# A nanobody on a helix-turn-helix domain protein: the interface, step by step

## The starting design

The target is a helix-turn-helix domain protein, and the binder is a nanobody.

Target sequence: MNGELFHAAKANAGKGDPASAETAQLFDNKKNNAKAIAMKVVRCLHQHQQGLPATLIARAIREPRENVRPRCSDLVRDGICVKHPTQRYYNENKKPERIYVLKIHYERLYND

Starting binder sequence: QVQLVESGGGLVQAGGSLRLSCAASGFTASSFFAYWYRQAPGKEREWVAAILLFDGSARYADSVKGRFTISRDNAKNTVYLQMNSLKPEDTAVYYCNVGSSAYPSGPPSYWGQGTQVTVSA

The predicted pose of the binder on its target:
């Protein structure tokens, strides 16, 4: 899990409005923020080998859930994380959330 | 299979304090919350407190707010219930459990033997 994997996790960052230099700078800043958030997500999941839902990841890395959830999806698409097939987290509104686990941890802990 | 062992119960006079412990072993990744329940003779088991094991945030039944404190020690896989200002109506067998919901519902799949708390007038 290195910098190349985090570049792949930013698959949607290339779309934008090139109408102005200020707009282009905002998209560049969003790409950098997405990479930083994805790195924080991976570090967080290294510390929680059983996996976490996006809500708790967001709390741990102090980022809005709306910025964290897409990075979790990116990491799953790119093969860095898996979603636990059966276990769920039920937040305070009783809505189920998927649990994200680093692939290396999932293979060792849950399903050999 | 999760195994839960409650301890710390006993006989105490009204106004006194007790600290219950719940040691967990063999738990799974779906154990995001720990809970305390109690059951008095002839009554249904009732929820008392819950803690999110991730960060220690806690919730309480109205009947115990301000008197009871749930906490945990992740290094020891142990959850505690500090019970202060005990009343005779707190007399019950206390059970701990774990789960994945902030709002426990239905009977849990795992629980311990319980620990008896008796509060005398």
């Amino acid at each position: 899990m290195n910098g190349e994997l985090f570049h792949a996790a930013k698959a949607n960052a290339g779309k934008g409005d090139p109408a102005s230099a200020e707009t282009a700078q905002l998209f560049d800043n969003k790409k950098n923020n997405a990479k930083a958030i994805a790195m924080k997500v991976v570090r967080c999941l290294h510390q929680h080998q059983q996996g976490l839902p996006a809500t708790l990841i967001a709390r741990a890395i102090r980022e809005p859930r709306e910025n964290v959830r897409p990075r979790c999806s990116d990491l799953v698409r790119d093969g860095i994380c898996v979603k636990h097939p059966t276990q769920r987290y039920y937040n305070e509104n009783k809505k189920p959330e998927r649990i994200y686990v680093l692939k290396i941890h999932y293979e060792r802990l849950y399903n050999d | 299979q999760v195994q839960l062992v409650e301890s710390g119960g006993g006989l105490v006079q009204a106004g006194g304090s007790l600290r219950l412990s719940c040691a967990a072993s063999g738990f799974t990744a779906s154990s995001f919350f720990a809970y305390w329940y109690r059951q008095a003779p002839g009554k249904e088991r009732e929820w008392v407190a819950a803690i999110l094991l991730f960060d220690g945030s806690a919730r309480y039944a109205d009947s115990v707010k301000g008197r009871f404190t749930i906490s945990r020690d992740n290094a020891k896989n142990t959850v505690y219930l500090q019970m202060n200002s005990l009343k005779p109506e707190d007399t019950a067998v206390y059970y701990c459990n774990v789960g994945s919901s902030a709002y426990p519902s239905g009977p849990p799949s795992y629980w311990g033997q319980g620990t008896q708390v008796t509060v005398s007038a």

No binding measurement stands behind anything below; structures and effects alike are computed. Numbers run sequentially along each chain, so binder numbers are not those of an antibody scheme.

All three binder loops touch the target. In CDR1, F32 sits among the target's P53, L56, Y89 and I99, F33 lies against Y89, and the backbone of S30 hydrogen-bonds to Q87. In CDR2, L52 and F54 cover the helix around L56 and A60, while D55 forms a salt bridge with R59. In CDR3, S100 and A102 pair backbone to backbone with Y90, and Y103 rests on E92 and K94.

## S100Y with Y103L

Step 1 changes both ends of the CDR3 contact. Relative to the working design, S100Y with Y103L is predicted to make the interaction with the target weaker. S100 pairs with the backbone of Y90, and Y103 lies over E92 and K94. The variant's modelled pose is too uncertain to show what replaces these contacts. Leucine lacks tyrosine's ring and hydroxyl, which may matter beside charged residues, but the replacements are not separated. The working design is unchanged.

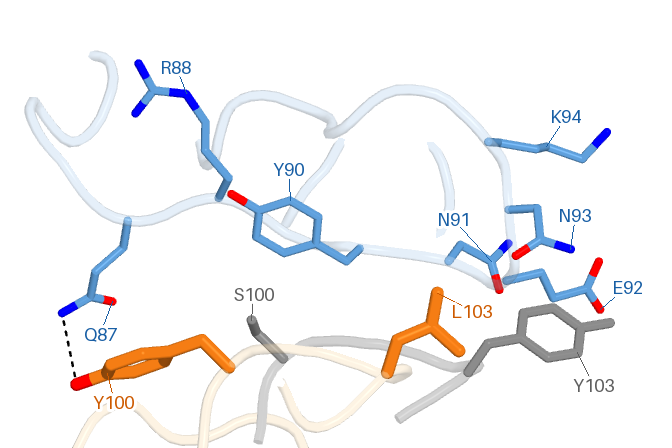
Close-up of S100Y and Y103L near target residues Y90, E92 and K94; old side chains are gray, new ones orange and target residues blue. Here and below, any dashes link polar atoms that lie close in one sampled model; some don't hold up in repeat predictions, and the text doesn't count them.

## A29H with F32M

Step 2 turns to CDR1. When A29H and F32M go into the binder, predicted affinity for the target falls. A29 has only slight contact with Q50 and Q87, whereas F32 fills the hydrophobic site formed by P53, L56, Y89 and I99. Methionine is hydrophobic but not aromatic, so losing the ring is a plausible cause. A29H could contribute too, and the new pose is not reliable enough to tell. Neither replacement is kept.

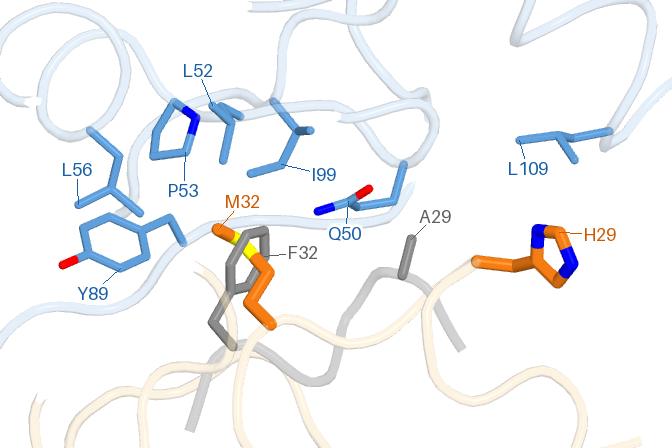
Close-up of A29H and F32M, with target residues Q50, P53, L56, Y89 and I99.

## F32S

Step 3 changes F32 alone. The F32S variant is scored against the working design, and its predicted binding is judged worse. The phenylalanine's partners are P53, L56, Y89 and I99, a largely hydrophobic group. Serine is small and polar, so it probably cannot fill that space, although its own contacts are not resolved with confidence. Here the loss belongs to position 32 by itself. F32 stays.

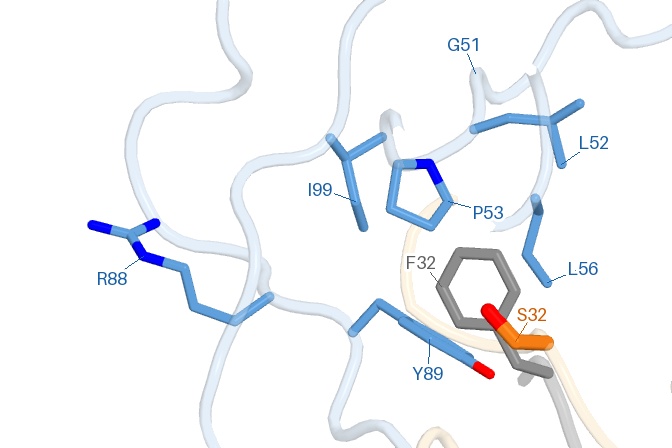
Close-up of F32S beside target residues P53, L56, Y89 and I99.

## A29V with F33Y

Step 4 enlarges one CDR1 side chain and adds a hydroxyl to another. With A29V and F33Y, the binder likely ranks above the working design. Y33 still lies against the target's Y89 and now hydrogen-bonds to it as well, so tyrosine appears to keep the aromatic contact while adding a polar one. V29 makes no steady contact. In CDR2, the unchanged S57 gains a hydrogen bond to R59. The pair shares the credit, and both replacements enter the working design.

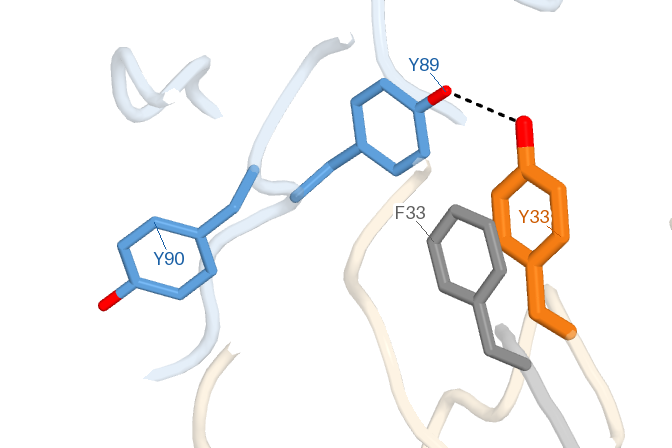
Close-up of F33Y against target residues Y89 and Y90.

## Y33A with F54M

Step 5 trims the new tyrosine and changes a CDR2 aromatic. Owing to Y33A and F54M, the complex is expected to weaken greatly. Y33 has been stacking on and hydrogen-bonding to Y89, and F54 covers H48, L56 and A60. Alanine can supply neither the ring nor the hydroxyl, a likely part of the loss. What M54 contributes is unclear, since the variant has no dependable pose. Y33 and F54 remain.

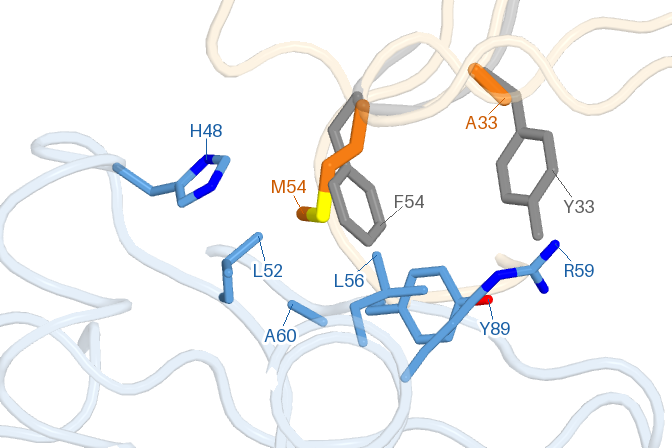
Close-up of Y33A and F54M laid onto the earlier design's pose, with target residues H48, L56, A60 and Y89.

## S57K with Y103R

Step 6 places a basic residue in CDR2 and another in CDR3. Relative to the working design, S57K with Y103R is predicted to make the interaction much weaker. S57 hydrogen-bonds to the target's R59, and Y103 lies against K94. Both partners are positively charged, so like-charge repulsion is a reasonable inference at either site, though the new contacts cannot be read confidently. The working design keeps S57 and Y103.

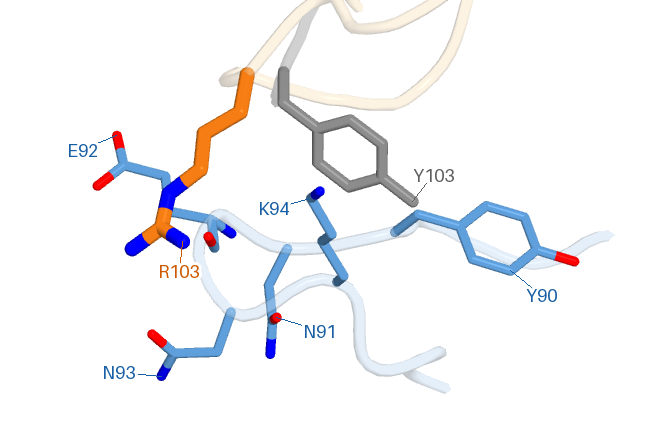
Close-up of Y103R laid onto the earlier design's pose, near target residues Y90, E92 and K94.

## Y33A with L52I

Step 7 pairs Y33A with a change of shape in CDR2. When Y33A and L52I go into the binder, predicted affinity falls sharply. Y33 has its ring and hydrogen bond at Y89; L52 lies on L56 and R59. Isoleucine is as hydrophobic as leucine but branches closer to the backbone, so shape may matter there. The loss of the tyrosine is another candidate, and the uncertain pose does not divide the blame. Both original residues stay.

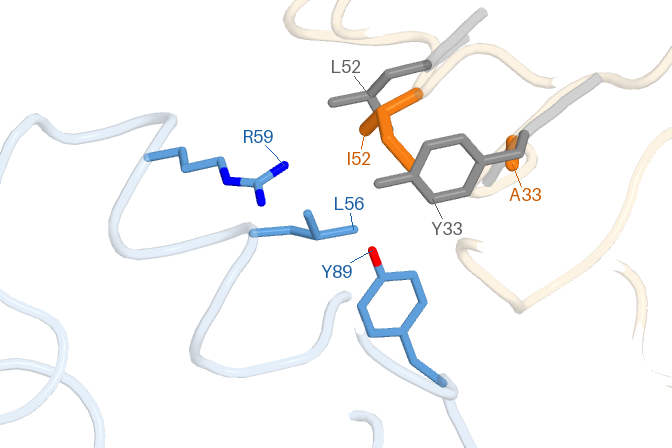
Close-up of Y33A and L52I, with target residues L56, R59 and Y89.

## P108N

Step 8 makes a single change late in CDR3. The P108N variant is scored against the working design, and its predicted binding is judged better. P108 has no steady target contact, and N108 only grazes Y90. Nearby, P107 now rests on Y90, while V29 in CDR1 reaches Y110. Asparagine frees the backbone from proline's ring, which may let the loop settle differently. N108 joins the working design.

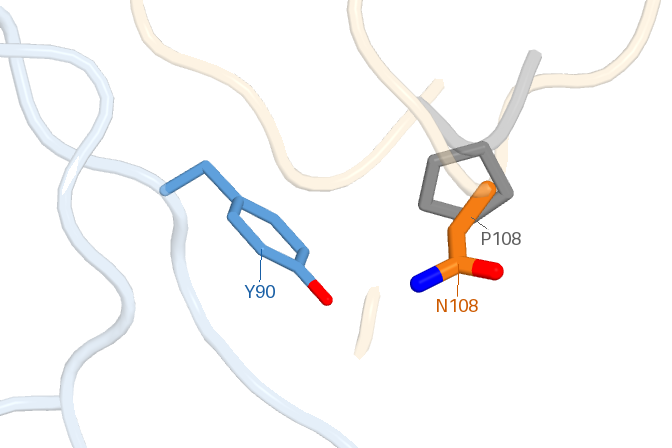
Close-up of P108N beside target residue Y90.

## S101Q with Y103F

Step 9 returns to the middle of CDR3. With S101Q and Y103F, the binder likely ranks below the working design. Q101 lies more fully on Y90 than S101 did, and F103 keeps the contacts with Y90 and K94. F54 also gains L56, while V29 loses Y110. The local contacts therefore do not account for the result; the missing tyrosine hydroxyl is only a possible factor. S101 and Y103 are retained.

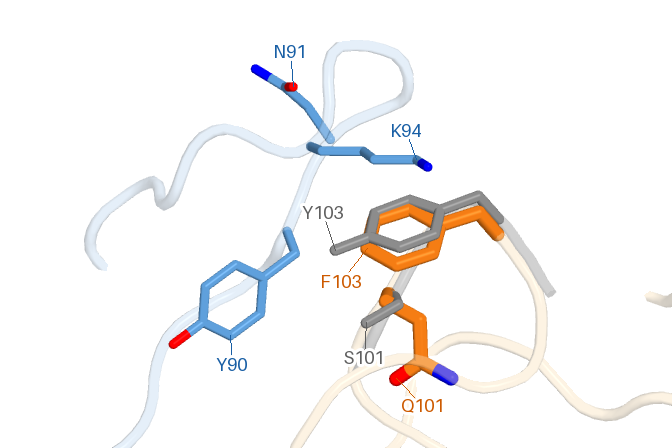
Close-up of S101Q and Y103F against target residues Y90 and K94.

## V29F with S31I

Step 10 puts larger hydrophobic side chains into CDR1. Owing to V29F and S31I, the complex is predicted to strengthen. V29 touches H84, Q87 and Y110, whereas F29 is seen mainly against Q87. I31 has no steady target contact, as with S31 before it. Elsewhere, the backbone of T28 hydrogen-bonds to Q87, and F54 reaches L56. Added hydrophobic bulk may help this loop settle, but the direct contacts do not prove it. Both replacements are carried forward.

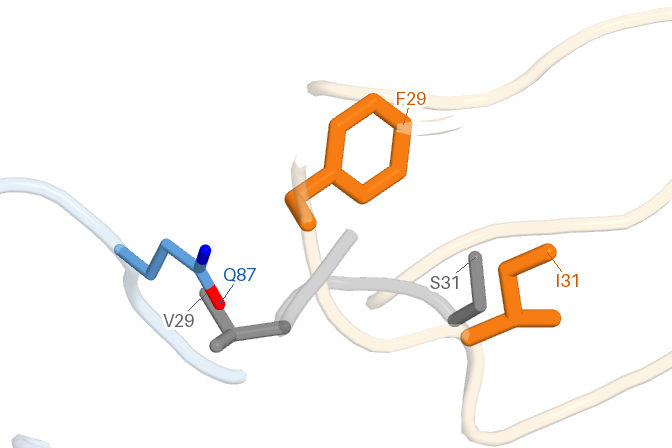
Close-up of V29F and S31I, with the old binder laid onto the new pose, near target residue Q87.

## T28S with F54V

Step 11 makes one small polar swap and shrinks a CDR2 side chain. Relative to the working design, T28S with F54V is predicted to make the interaction stronger. V54 touches only H48, where F54 also covered L56, R59 and A60. Backbone hydrogen bonds from T28 and S30 to Q87 disappear, as does the one from Y33 to Y89. In exchange, F27 reaches Q50 and L109, and F29 reaches Q50. A smaller residue 54 may allow this CDR1 rearrangement, but T28S could contribute equally. Both enter the working design.

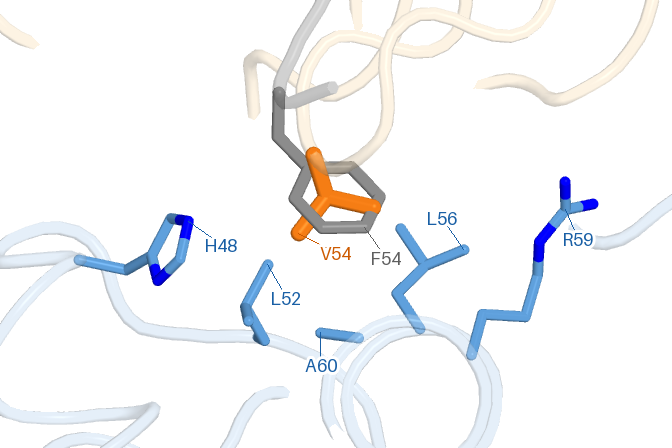
Close-up of F54V near target residues H48, L56, R59 and A60.

## V54L with S105G

Step 12 revisits position 54 and loosens CDR3. When V54L and S105G go into the binder, predicted affinity for the target rises. V54 lies against H48; L54 instead covers L56 and A60 on the target's helix. Leucine's longer hydrophobic side chain plausibly suits that surface. Neither S105 nor G105 has a steady target contact, so any effect of the glycine would be indirect. Both replacements are adopted.

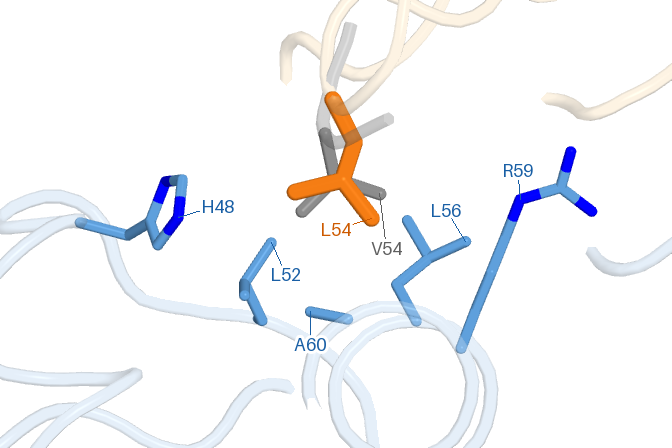
Close-up of V54L beside target residues H48, L56 and A60.

## S57D

Step 13 tests an acid opposite R59. The S57D variant is scored against the working design, and its predicted binding is judged worse. The hydrogen bond from S57 becomes a salt bridge from D57, which looks favorable in isolation. Yet the whole pose shifts: F27 loses Q50 and L109, and F29 loses H84, even as Y33 and S100 gain hydrogen bonds to Y89 and the backbone of R88. The lost hydrophobic contacts may outweigh the added charge pairing. S57 stays.

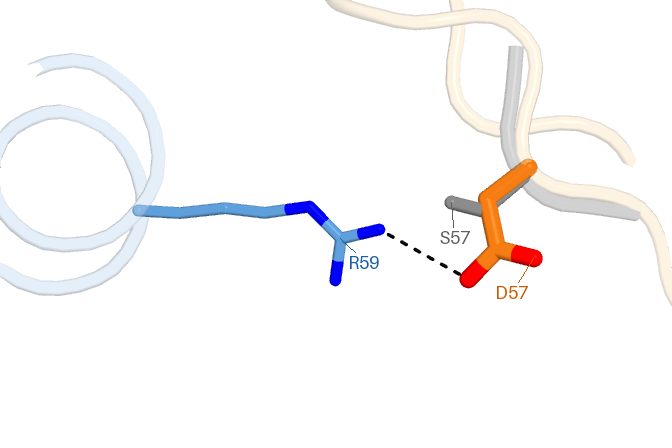
Close-up of S57D facing target residue R59.

## I31Y with L54F

Step 14 introduces aromatics in CDR1 and CDR2. With I31Y and L54F, the binder likely ranks below the working design. Y31 gains broad contact with G51, L52, P53, Y89 and I99, while F54 covers H48, L52 and A60 but gives up L56. The pose shifts again, costing F27 its hold on Q50 and L109 and F29 its contact with H84. More aromatic surface may not repay that disruption. I31 and L54 remain.

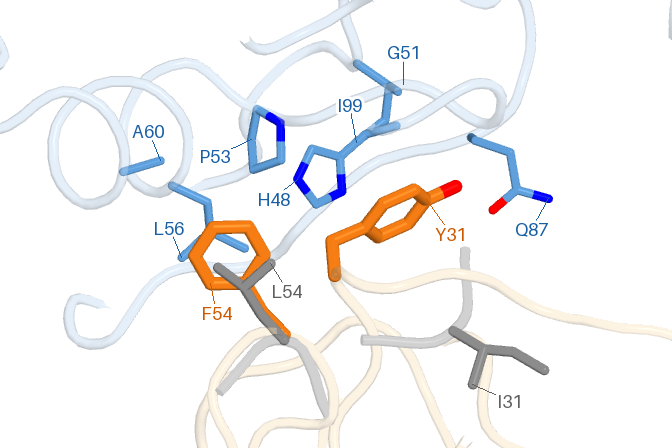
Close-up of I31Y and L54F, with the old binder laid onto the new pose, near target residues H48, P53, A60 and I99.

## I31F with S101V

Step 15 combines a CDR1 aromatic with a hydrophobic CDR3 residue. Owing to I31F and S101V, the complex is expected to weaken greatly. F31 finds no steady partner, as I31 had none, while V101 lies more firmly on Y90 than S101 did. The pose moves, and F27 and F29 lose the same contacts as in the previous step. Extra hydrophobic bulk seems unhelpful here, but the two changes cannot be separated. Neither is kept.

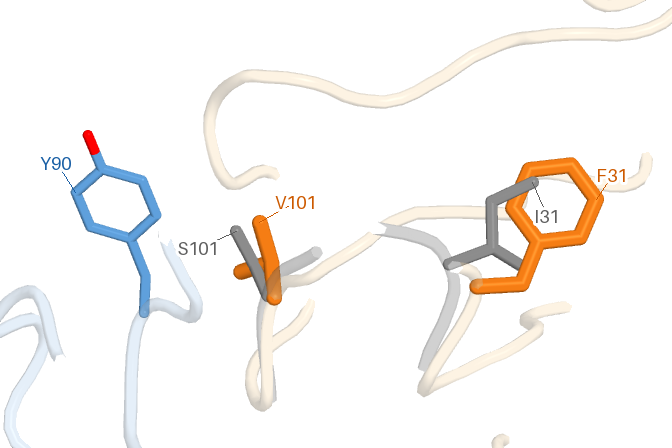
Close-up of I31F and S101V near target residue Y90.

## L52W with L54S

Step 16 alters both CDR2 leucines. Relative to the working design, L52W with L54S is predicted to make the interaction much weaker. W52 keeps R59 but loses L56; S54 trades its contact with L56 and A60 for a backbone hydrogen bond to H48. The pair thus gives up hydrophobic cover on L56, a likely reason for the drop. The working design keeps both leucines.

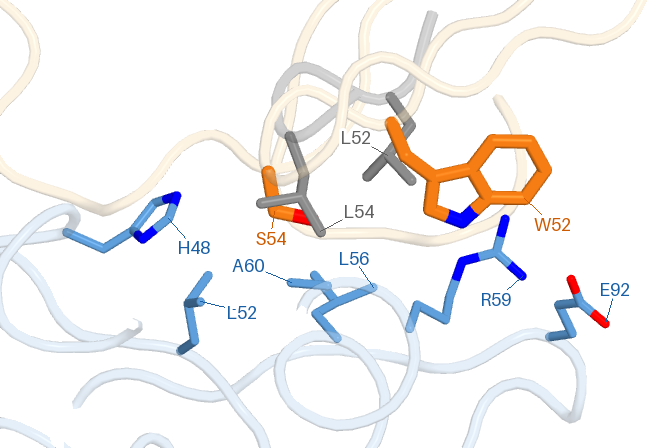
Close-up of L52W and L54S, with target residues H48, L56, R59 and A60.

## The resulting design

The best design overall is the one reached with V54L and S105G. Compared with the start, it carries T28S, A29F, S31I, F33Y, F54L, S105G and P108N, and it is predicted to bind far better.

Final binder sequence: QVQLVESGGGLVQAGGSLRLSCAASGFSFSIFYAYWYRQAPGKEREWVAAILLLDGSARYADSVKGRFTISRDNAKNTVYLQMNSLKPEDTAVYYCNVGSSAYPGGPNSYWGQGTQVTVSA

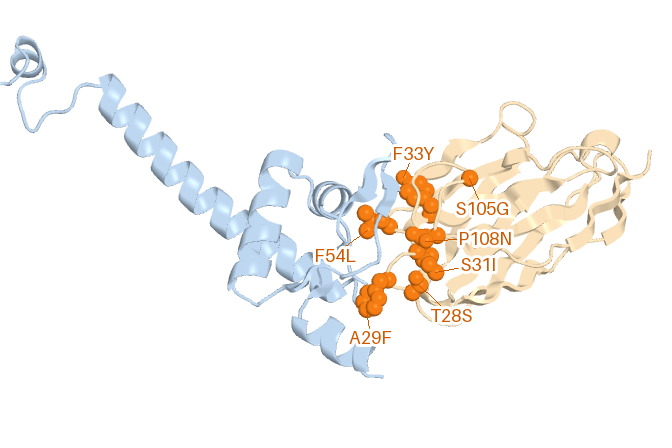
The whole final complex, with the target pale blue, the binder pale orange and the side chains that differ from the start shown as orange spheres.

## What this target wants from a binder

The predictions favor a hydrophobic CDR1 and CDR2 surface, edged with well-placed polar groups. F32 is the clearest requirement: serine alone weakens the design, and methionine fares no better in a pair. At position 33, tyrosine is favored for its ring against Y89; alanine appears only in strongly weakened pairs. Phenylalanine at 29 ends up among Q50, H84, V101, Y106 and L109, though its benefit was never isolated.

On the helix, leucine at 52 and 54 is the best-supported choice for covering L56, with the caution that every test there was paired. D55 keeps its salt bridge with R59 throughout the working designs but was never varied. Serine at 57 is preferred to aspartate, and lysine there looks risky beside R59.

In CDR3, the backbone pairing of S100 and A102 with Y90 is worth preserving. Tyrosine is favored at 103, since leucine, phenylalanine and arginine all appear in weakened pairs, and small S101 outlasts glutamine and valine on the same terms. Asparagine at 108 helps by itself. The broader caution is to avoid added positive charge near R59 and K94, and not to trust a new contact that shifts F27 and F29 from their places.